Fitting a helical minibinder to an Actinobacillus equuli protein

Let's begin with the surface the binder covers. Our target, the type 1 glutamine amidotransferase-like domain-containing protein from Actinobacillus equuli, presents a hydrophobic loop with a proline between two phenylalanines. To one side lie a lysine, a tyrosine and some aspartates; to the other, helices bearing glutamates and isoleucines.

Here is the target: MQLFLCSYFAGIVDIFKDQMQPKMNGKKVLFIPTAAKVEKYDGYVDEAQIAFEKLGLQVQILDISEASEDDIKREMGKAAILYVSGGNTFYLLSELKKKNLLPFIRSCIDLGMVYVGESAGAIIASQDVSYISIMDDVVFGDKLGDFSALDIVEFNVLPHYGEFPFKEATQEILDIYGKVLNLIPINNAEAIVVNNGSYKILE

And here is the 83-residue starting binder: MTEKERLIKIKRALQYILMVFDVQMINARRKKEKYQRELRSGRSSGNHEVKIAINKIILAILAALTPIIDAMVDAVQEEIDKL

Predicted complex (target, then binder):
Amino acid sequence: MQLFLCSYFAGIVDIFKDQMQPKMNGKKVLFIPTAAKVEKYDGYVDEAQIAFEKLGLQVQILDISEASEDDIKREMGKAAILYVSGGNTFYLLSELKKKNLLPFIRSCIDLGMVYVGESAGAIIASQDVSYISIMDDVVFGDKLGDFSALDIVEFNVLPHYGEFPFKEATQEILDIYGKVLNLIPINNAEAIVVNNGSYKILE
Amino acid sequence: MTEKERLIKIKRALQYILMVFDVQMINARRKKEKYQRELRSGRSSGNHEVKIAINKIILAILAALTPIIDAMVDAVQEEIDKL
Repeated sequence: MQLFLCSYFAGIVDIFKDQMQPKMNGKKVLFIPTAAKVEKYDGYVDEAQIAFEKLGLQVQILDISEASEDDIKREMGKAAILYVSGGNTFYLLSELKKKNLLPFIRSCIDLGMVYVGESAGAIIASQDVSYISIMDDVVFGDKLGDFSALDIVEFNVLPHYGEFPFKEATQEILDIYGKVLNLIPINNAEAIVVNNGSYKILE
Repeated sequence: MTEKERLIKIKRALQYILMVFDVQMINARRKKEKYQRELRSGRSSGNHEVKIAINKIILAILAALTPIIDAMVDAVQEEIDKL
């Protein structure tokens, strides 16, 4: 199992390159921009795509909200890398659950697919995402029955920690949930790199 | 830099401002609700009423500015579409 969890993928491209590059040249990234679909600003999505292309990876864009469950599962089963963008965590989770993708993504990761999660895509690696409601608008997930997520790590990622305009919100999340959750705060220059059940924070 | 590339950068800057407004509205709403809860529980004073009013004003200002910036994004997009 190999995961890359970050706040801002374009800011940690060198970390990703150093950990991955020789084995991944020419391989396909299934690129999921769905979380950003309901956002007013999505510049980080374009930057992530450019970053993967500069590394020599083939980017295939797939919007979960527009594709069928069967098509999504077929493309995920072929992908070397699954990238999940930032955006609204609750919208992302709602679309993934609508297409029954959480168990399937876990299976693909167990079989060797590399997971790259940025912001919302990092948050959903956790067991439950309710802690992020201070920062992300829950209204975009109003059809969610619960806030259970991928559950592929035993911690909760707190992205954009100390970064404008999220300084106040991220500190409040830490103050409220830090006593009851294993929160790992990361800024825009840091990544959590997970290998086979252990992790390290790199800069 | 081309005229189109310059207009795209302006659009992105306006969209970034809209995102900052959204974050500040979430922050102001959360603080307002926190002070309202504390006031109801009896742990507060007139200071809390002032803090509630300040956050209501912030919400009103941001709500008034948001459609203006939205319209500016639309206007820049129309110019991009001509190129």

Every structure and outcome we discuss is a computational prediction, untested in the laboratory.

The binder lays its first helix across this surface. Its R12 pairs with target D42 and D46, while its Q15, Y16, L18 and D22 gather around target K40 and Y41. In the middle, binder M19, V20 and V23 cover the target's F164, P165 and F166. Farther along, binder R30 and K31 pair with target E172 and E168. This is our working design until a candidate improves on it.

Our first candidate swaps the middle of that helix with M19D, V20Y and V23I. Predicted binding is much weaker. The original side chains cover the hydrophobic loop, whereas this binder cannot be placed reliably. Burying a charged aspartate is a plausible cause, though the swaps are not separated.

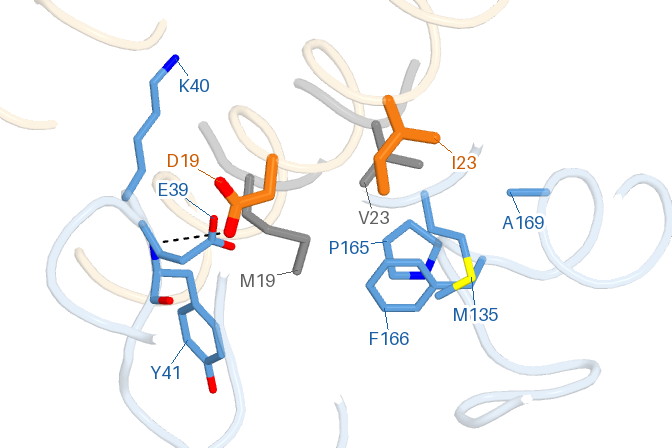
M19D and V23I near target Y41, P165 and F166, with old side chains gray, new ones orange and target residues blue. The close-ups each come from a single predicted structure, whose polar contacts are dashed; only those that persist from model to model count as bonds in the text.

Next come R12S, E33A and A53L, and the prediction is essentially unchanged. Serine gives up the salt bridges to target D42 and D46 and only grazes Y41, while the other positions make no lasting contact. Those bridges may be worth little, perhaps because water competes for exposed charges.

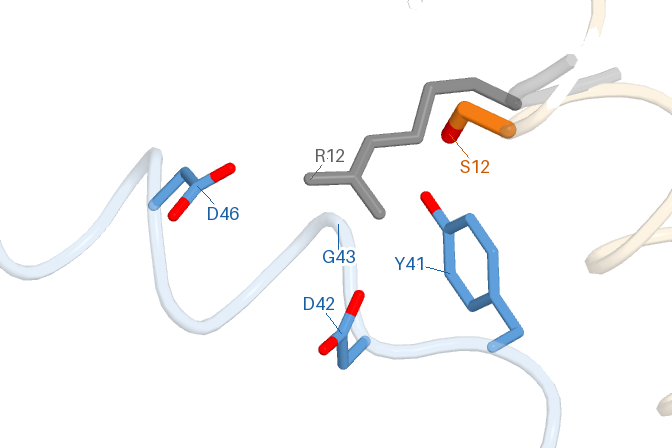
R12S beside target Y41, D42, G43 and D46.

With L18D, V20I and V23I, predicted binding is weaker. The aspartate adds a salt bridge to target K40 and both isoleucines stay on the hydrophobic loop, but binder M19 loses target P165. The extra bulk may disturb a close fit.

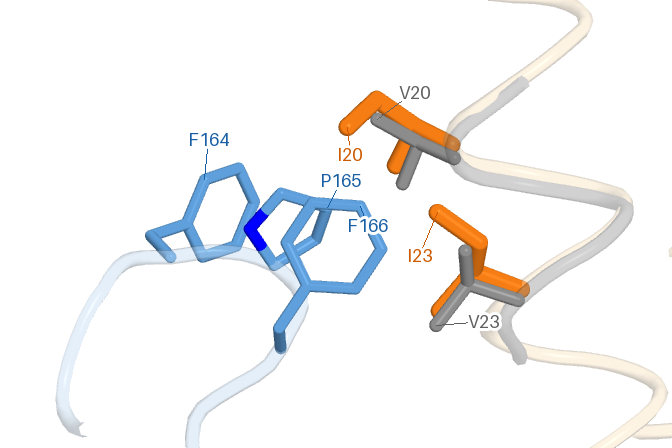
V20I and V23I with target F164, P165 and F166.

Pairing R12L with E33A makes no real difference to predicted binding. Leucine trades the aspartate salt bridges for contact with target Y41, and binder position 33 remains out of the interface.

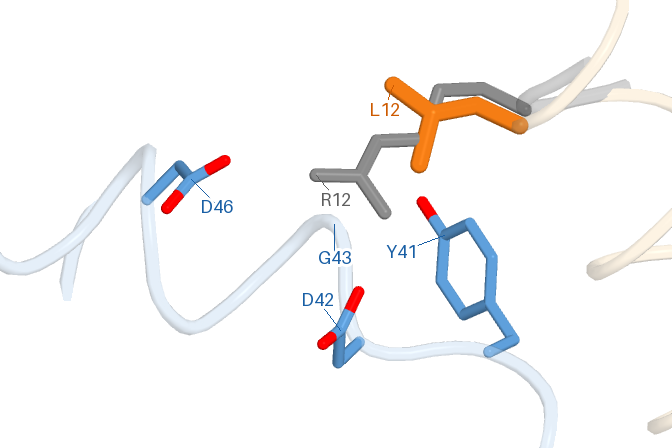
R12L among target Y41, D42, G43 and D46.

Now take Y16R, L18N and R30E. Together they are expected to hurt badly. The binder sits differently: its N18 hydrogen-bonds to target Y41 through the backbone, but position 16 leaves that tyrosine, and position 30 leaves target I134 and E172. Glutamate may be repelled where arginine was attracted.

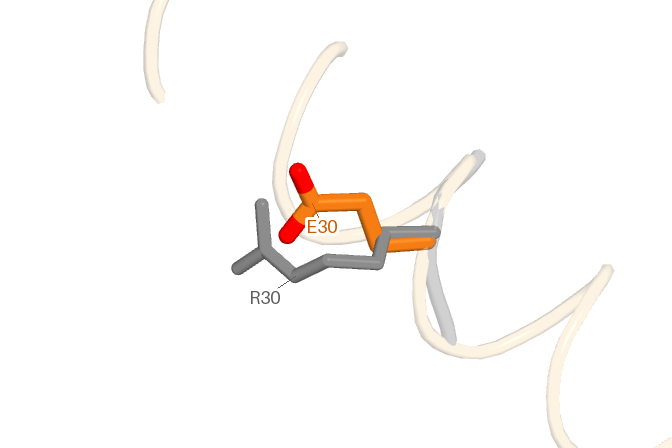
R30E, with the old binder overlaid on the new pose and no target residue near enough to draw.

The combination of R12D, N27R and T66I gives weaker predicted binding. Binder R27 settles against target E168 and binder I26 meets target D137, but the salt bridges from positions 12 and 31 disappear, along with R30's close fit against target E172. Position 66 stays marginal. Possibly the new arginine displaces binder K31, or the aspartate dislikes its acidic neighbors.

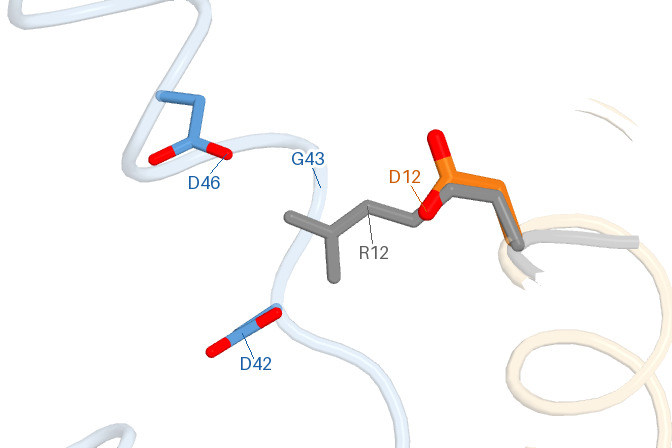
R12D near target D42, G43 and D46.

What about I8E with Q24F? Predicted binding is stronger, and this becomes the working design. Glutamine only brushes target P165, whereas phenylalanine rests against both F164 and P165. Binder R30 fits less closely against target E172 but keeps its salt bridge. Since position 8 makes no lasting contact, added hydrophobic coverage is the likely explanation, although neither swap is tested alone.

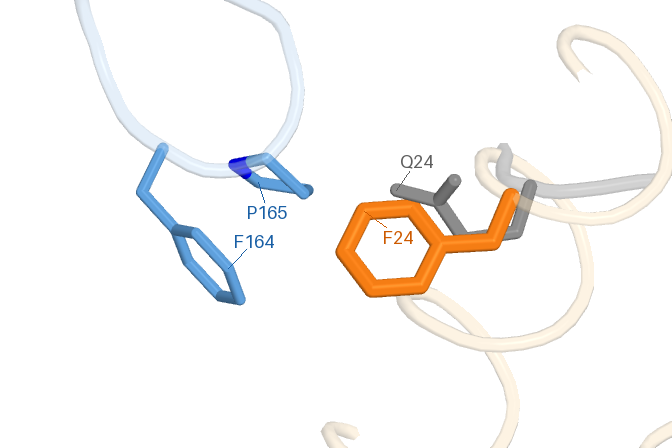
Q24F with target F164 and P165.

On that background, R12L, I26V and R30Q are expected to hurt. Glutamine loses the salt bridge to target E172 and merely skims S133 and I134, as does the valine. Leucine lies against target Y41 and G43. Because R12L was tolerated earlier, suspicion falls on the other swaps, especially R30Q.

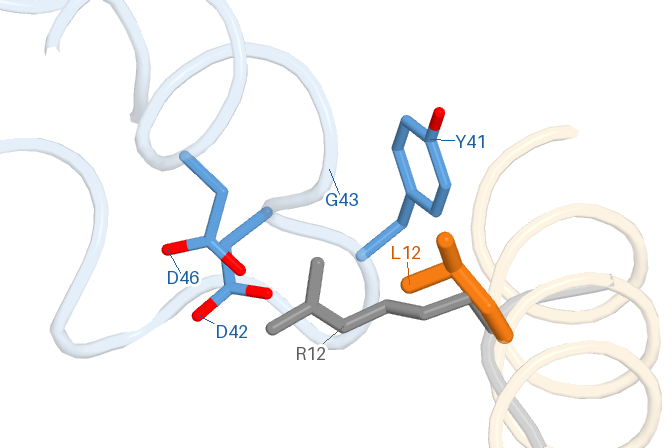
R12L alongside target Y41, D42, G43 and D46.

Another candidate carries K31R, K34R and A63G. These swaps are expected to help, and all three join the working design. Binder R31 keeps the salt bridge to target E168, binder R34 just reaches target E172, and position 63 stays off the target. Arginine's long reach and spread-out charge may suit this acidic helix, but such small contact changes don't fully explain the gain.

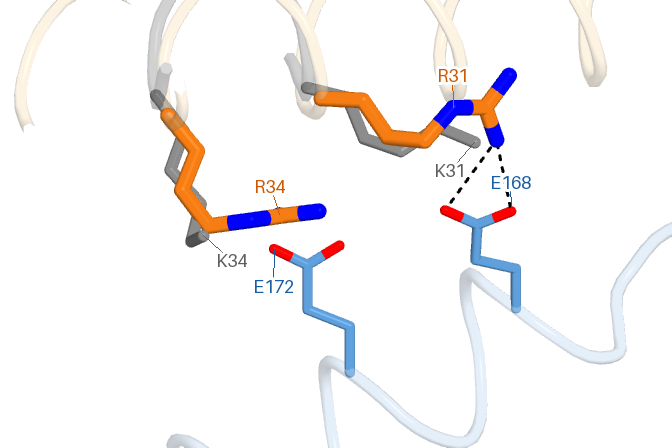
K31R and K34R near target E168 and E172.

R12L returns with E78A, and predicted binding holds level. Leucine again exchanges the salt bridges for contact with target Y41, keeping G43. Position 78, on the binder's second helix, is outside the interface.

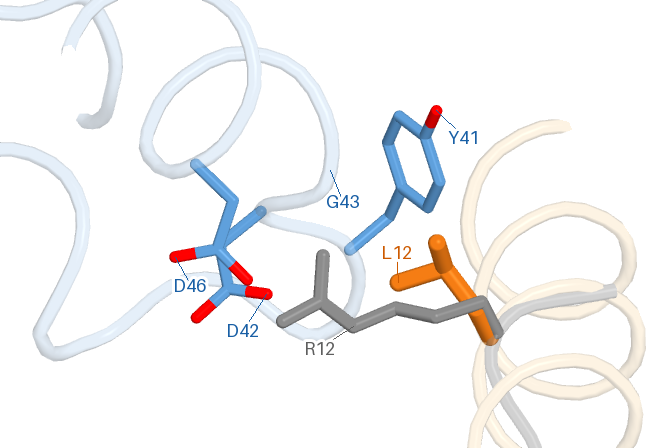
R12L and target Y41, D42, G43 and D46.

When we try F24Y and R31K, predicted binding is weaker. Tyrosine still covers target F164 and P165, and lysine still pairs with target E168, so the contacts offer no clear reason. A hydroxyl may be unwelcome on the hydrophobic loop, or arginine may be the better partner for the glutamate.

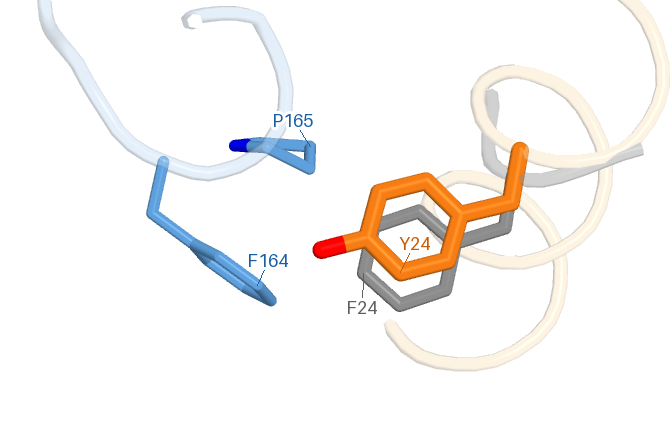
F24Y beside target F164 and P165.

The set R12L, Q36E and S44D comes out neutral in the prediction. Leucine leaves the target's aspartates for Y41. The new acidic residues, on the binder's first helix and connecting loop, find no regular partner on the target.

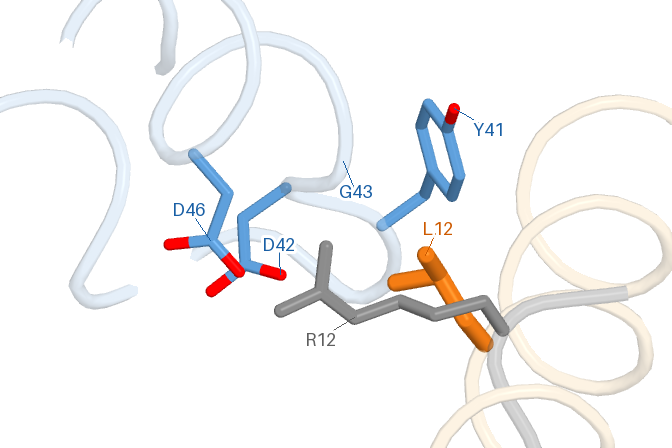
R12L near target Y41, D42, G43 and D46.

Consider M19I, V23A and I26Y. Here predicted binding is far weaker. In the working design, M19 and V23 cover target P165 and F166, and I26 grazes target I134; after the swaps, no dependable arrangement emerges. Isoleucine and alanine are still nonpolar, so shape may matter as well as greasiness, though the bulky tyrosine could also be responsible.

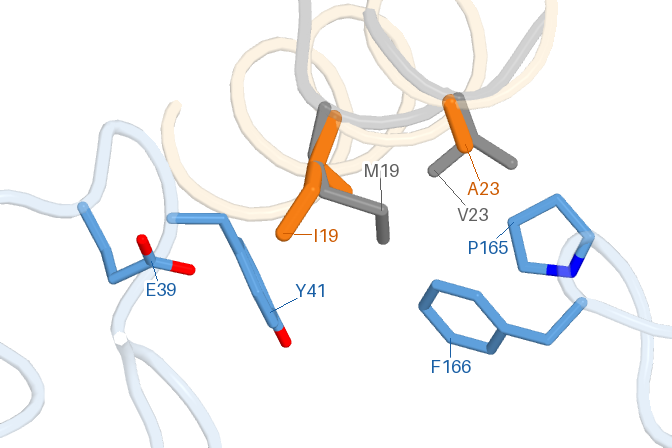
M19I and V23A with target E39, Y41, P165 and F166.

M19L, D22N and R30E, taken together, are expected to hurt greatly. Position 19 moves from target P165 to Y41, asparagine loses the salt bridge to target K40, and glutamate loses target I134 and E172. Binder R34 picks up E172, apparently without making up for losses along so much of the helix.

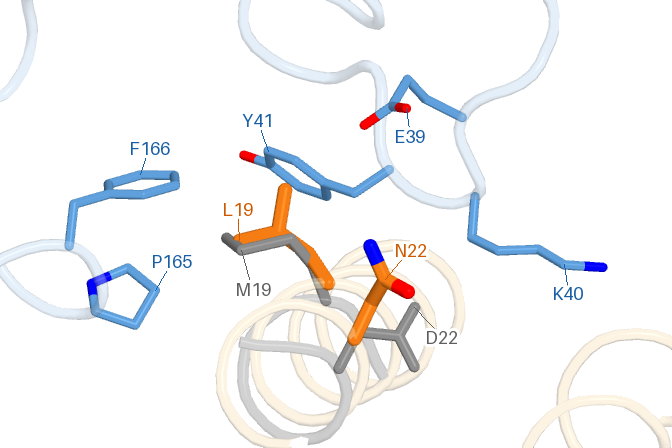
M19L and D22N near target K40, Y41, P165 and F166.

On the binder's second helix, K56I and I61T leave predicted binding about where it was. Neither position engages the target before or after.

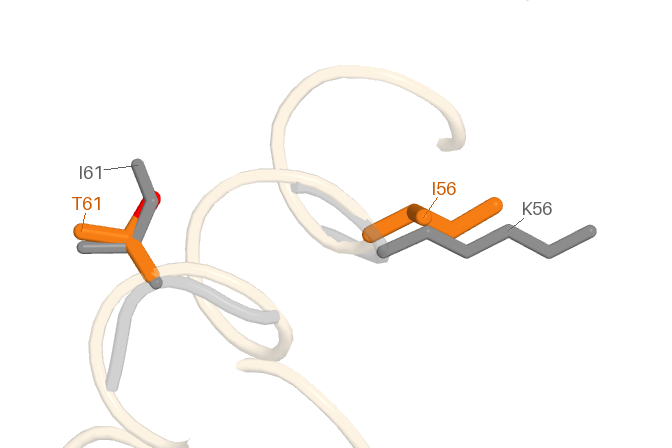
K56I and I61T, with no target residue close enough to show.

Combining R12L with A13G has no appreciable predicted effect. Leucine sits against target Y41 and G43 in place of the salt bridges. Glycine can destabilize a helix, but seems tolerated at this noncontacting position.

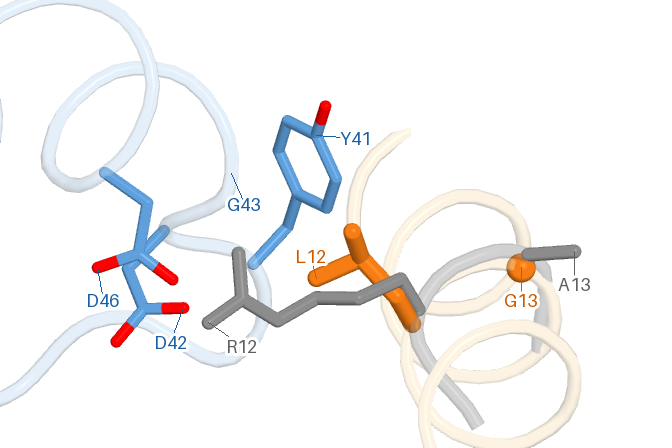
R12L and A13G beside target Y41, D42, G43 and D46.

For R37D and I69V, the prediction is much the same as for the working design. Neither site holds a target contact. Binder R34 gains a salt bridge to target E172, a reminder that an extra charge pair need not bring an advantage.

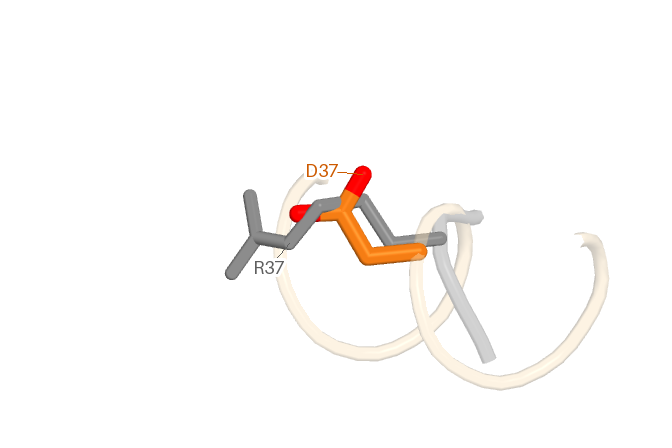
R37D, with no target residue within drawing range.

Now we try R12Y, Y16W and R30V, which are expected to hurt. Tyrosine replaces the salt bridges with a hydrogen bond to target D46, tryptophan spans target Y41 and F164, and binder I26 gains target I134 and M135. Valine, however, touches target E172 without being able to pair with its charge. That loss may outweigh the new contacts.

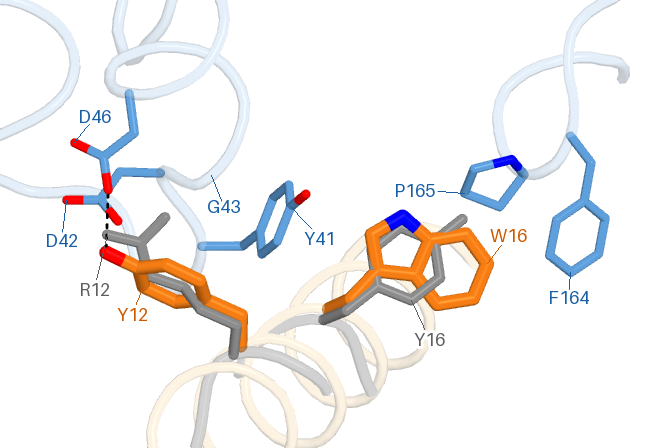
R12Y and Y16W with target Y41, D42, D46, F164 and P165.

The best design overall therefore carries I8E, Q24F, K31R, K34R and A63G. Its predicted binding is much stronger than the starting binder's, and its interface is modeled with confidence.

Its sequence is: MTEKERLEKIKRALQYILMVFDVFMINARRRKERYQRELRSGRSSGNHEVKIAINKIILAILGALTPIIDAMVDAVQEEIDKL

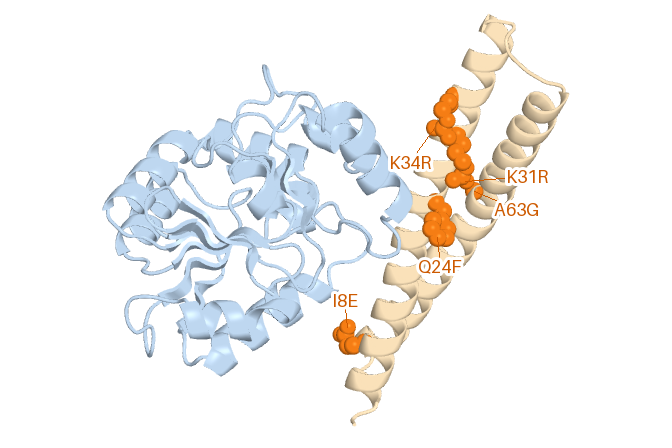
The whole final complex, with the target pale blue, the binder pale orange and side chains that differ from the start as orange spheres.

So what does this target want? The predictions favor a hydrophobic center over target F164, P165 and F166, supplied by binder M19, the compact V20 and V23, and F24. Toward one end, they favor arginines at binder positions 30 and 31, facing target E172 and E168, with R34 nearby. Toward the other, they favor keeping binder Q15 and Y16 against target Y41, and binder L18 and the acidic D22 against target K40.

Binder position 12 is more forgiving, accepting serine or leucine, although candidates with aspartate or tyrosine there fare worse. What the predictions discourage is reshaping or charging the hydrophobic center and removing the positive charge at binder position 30. Every candidate that does either is expected to bind more weakly, but because the swaps come in groups, each position's share remains an inference.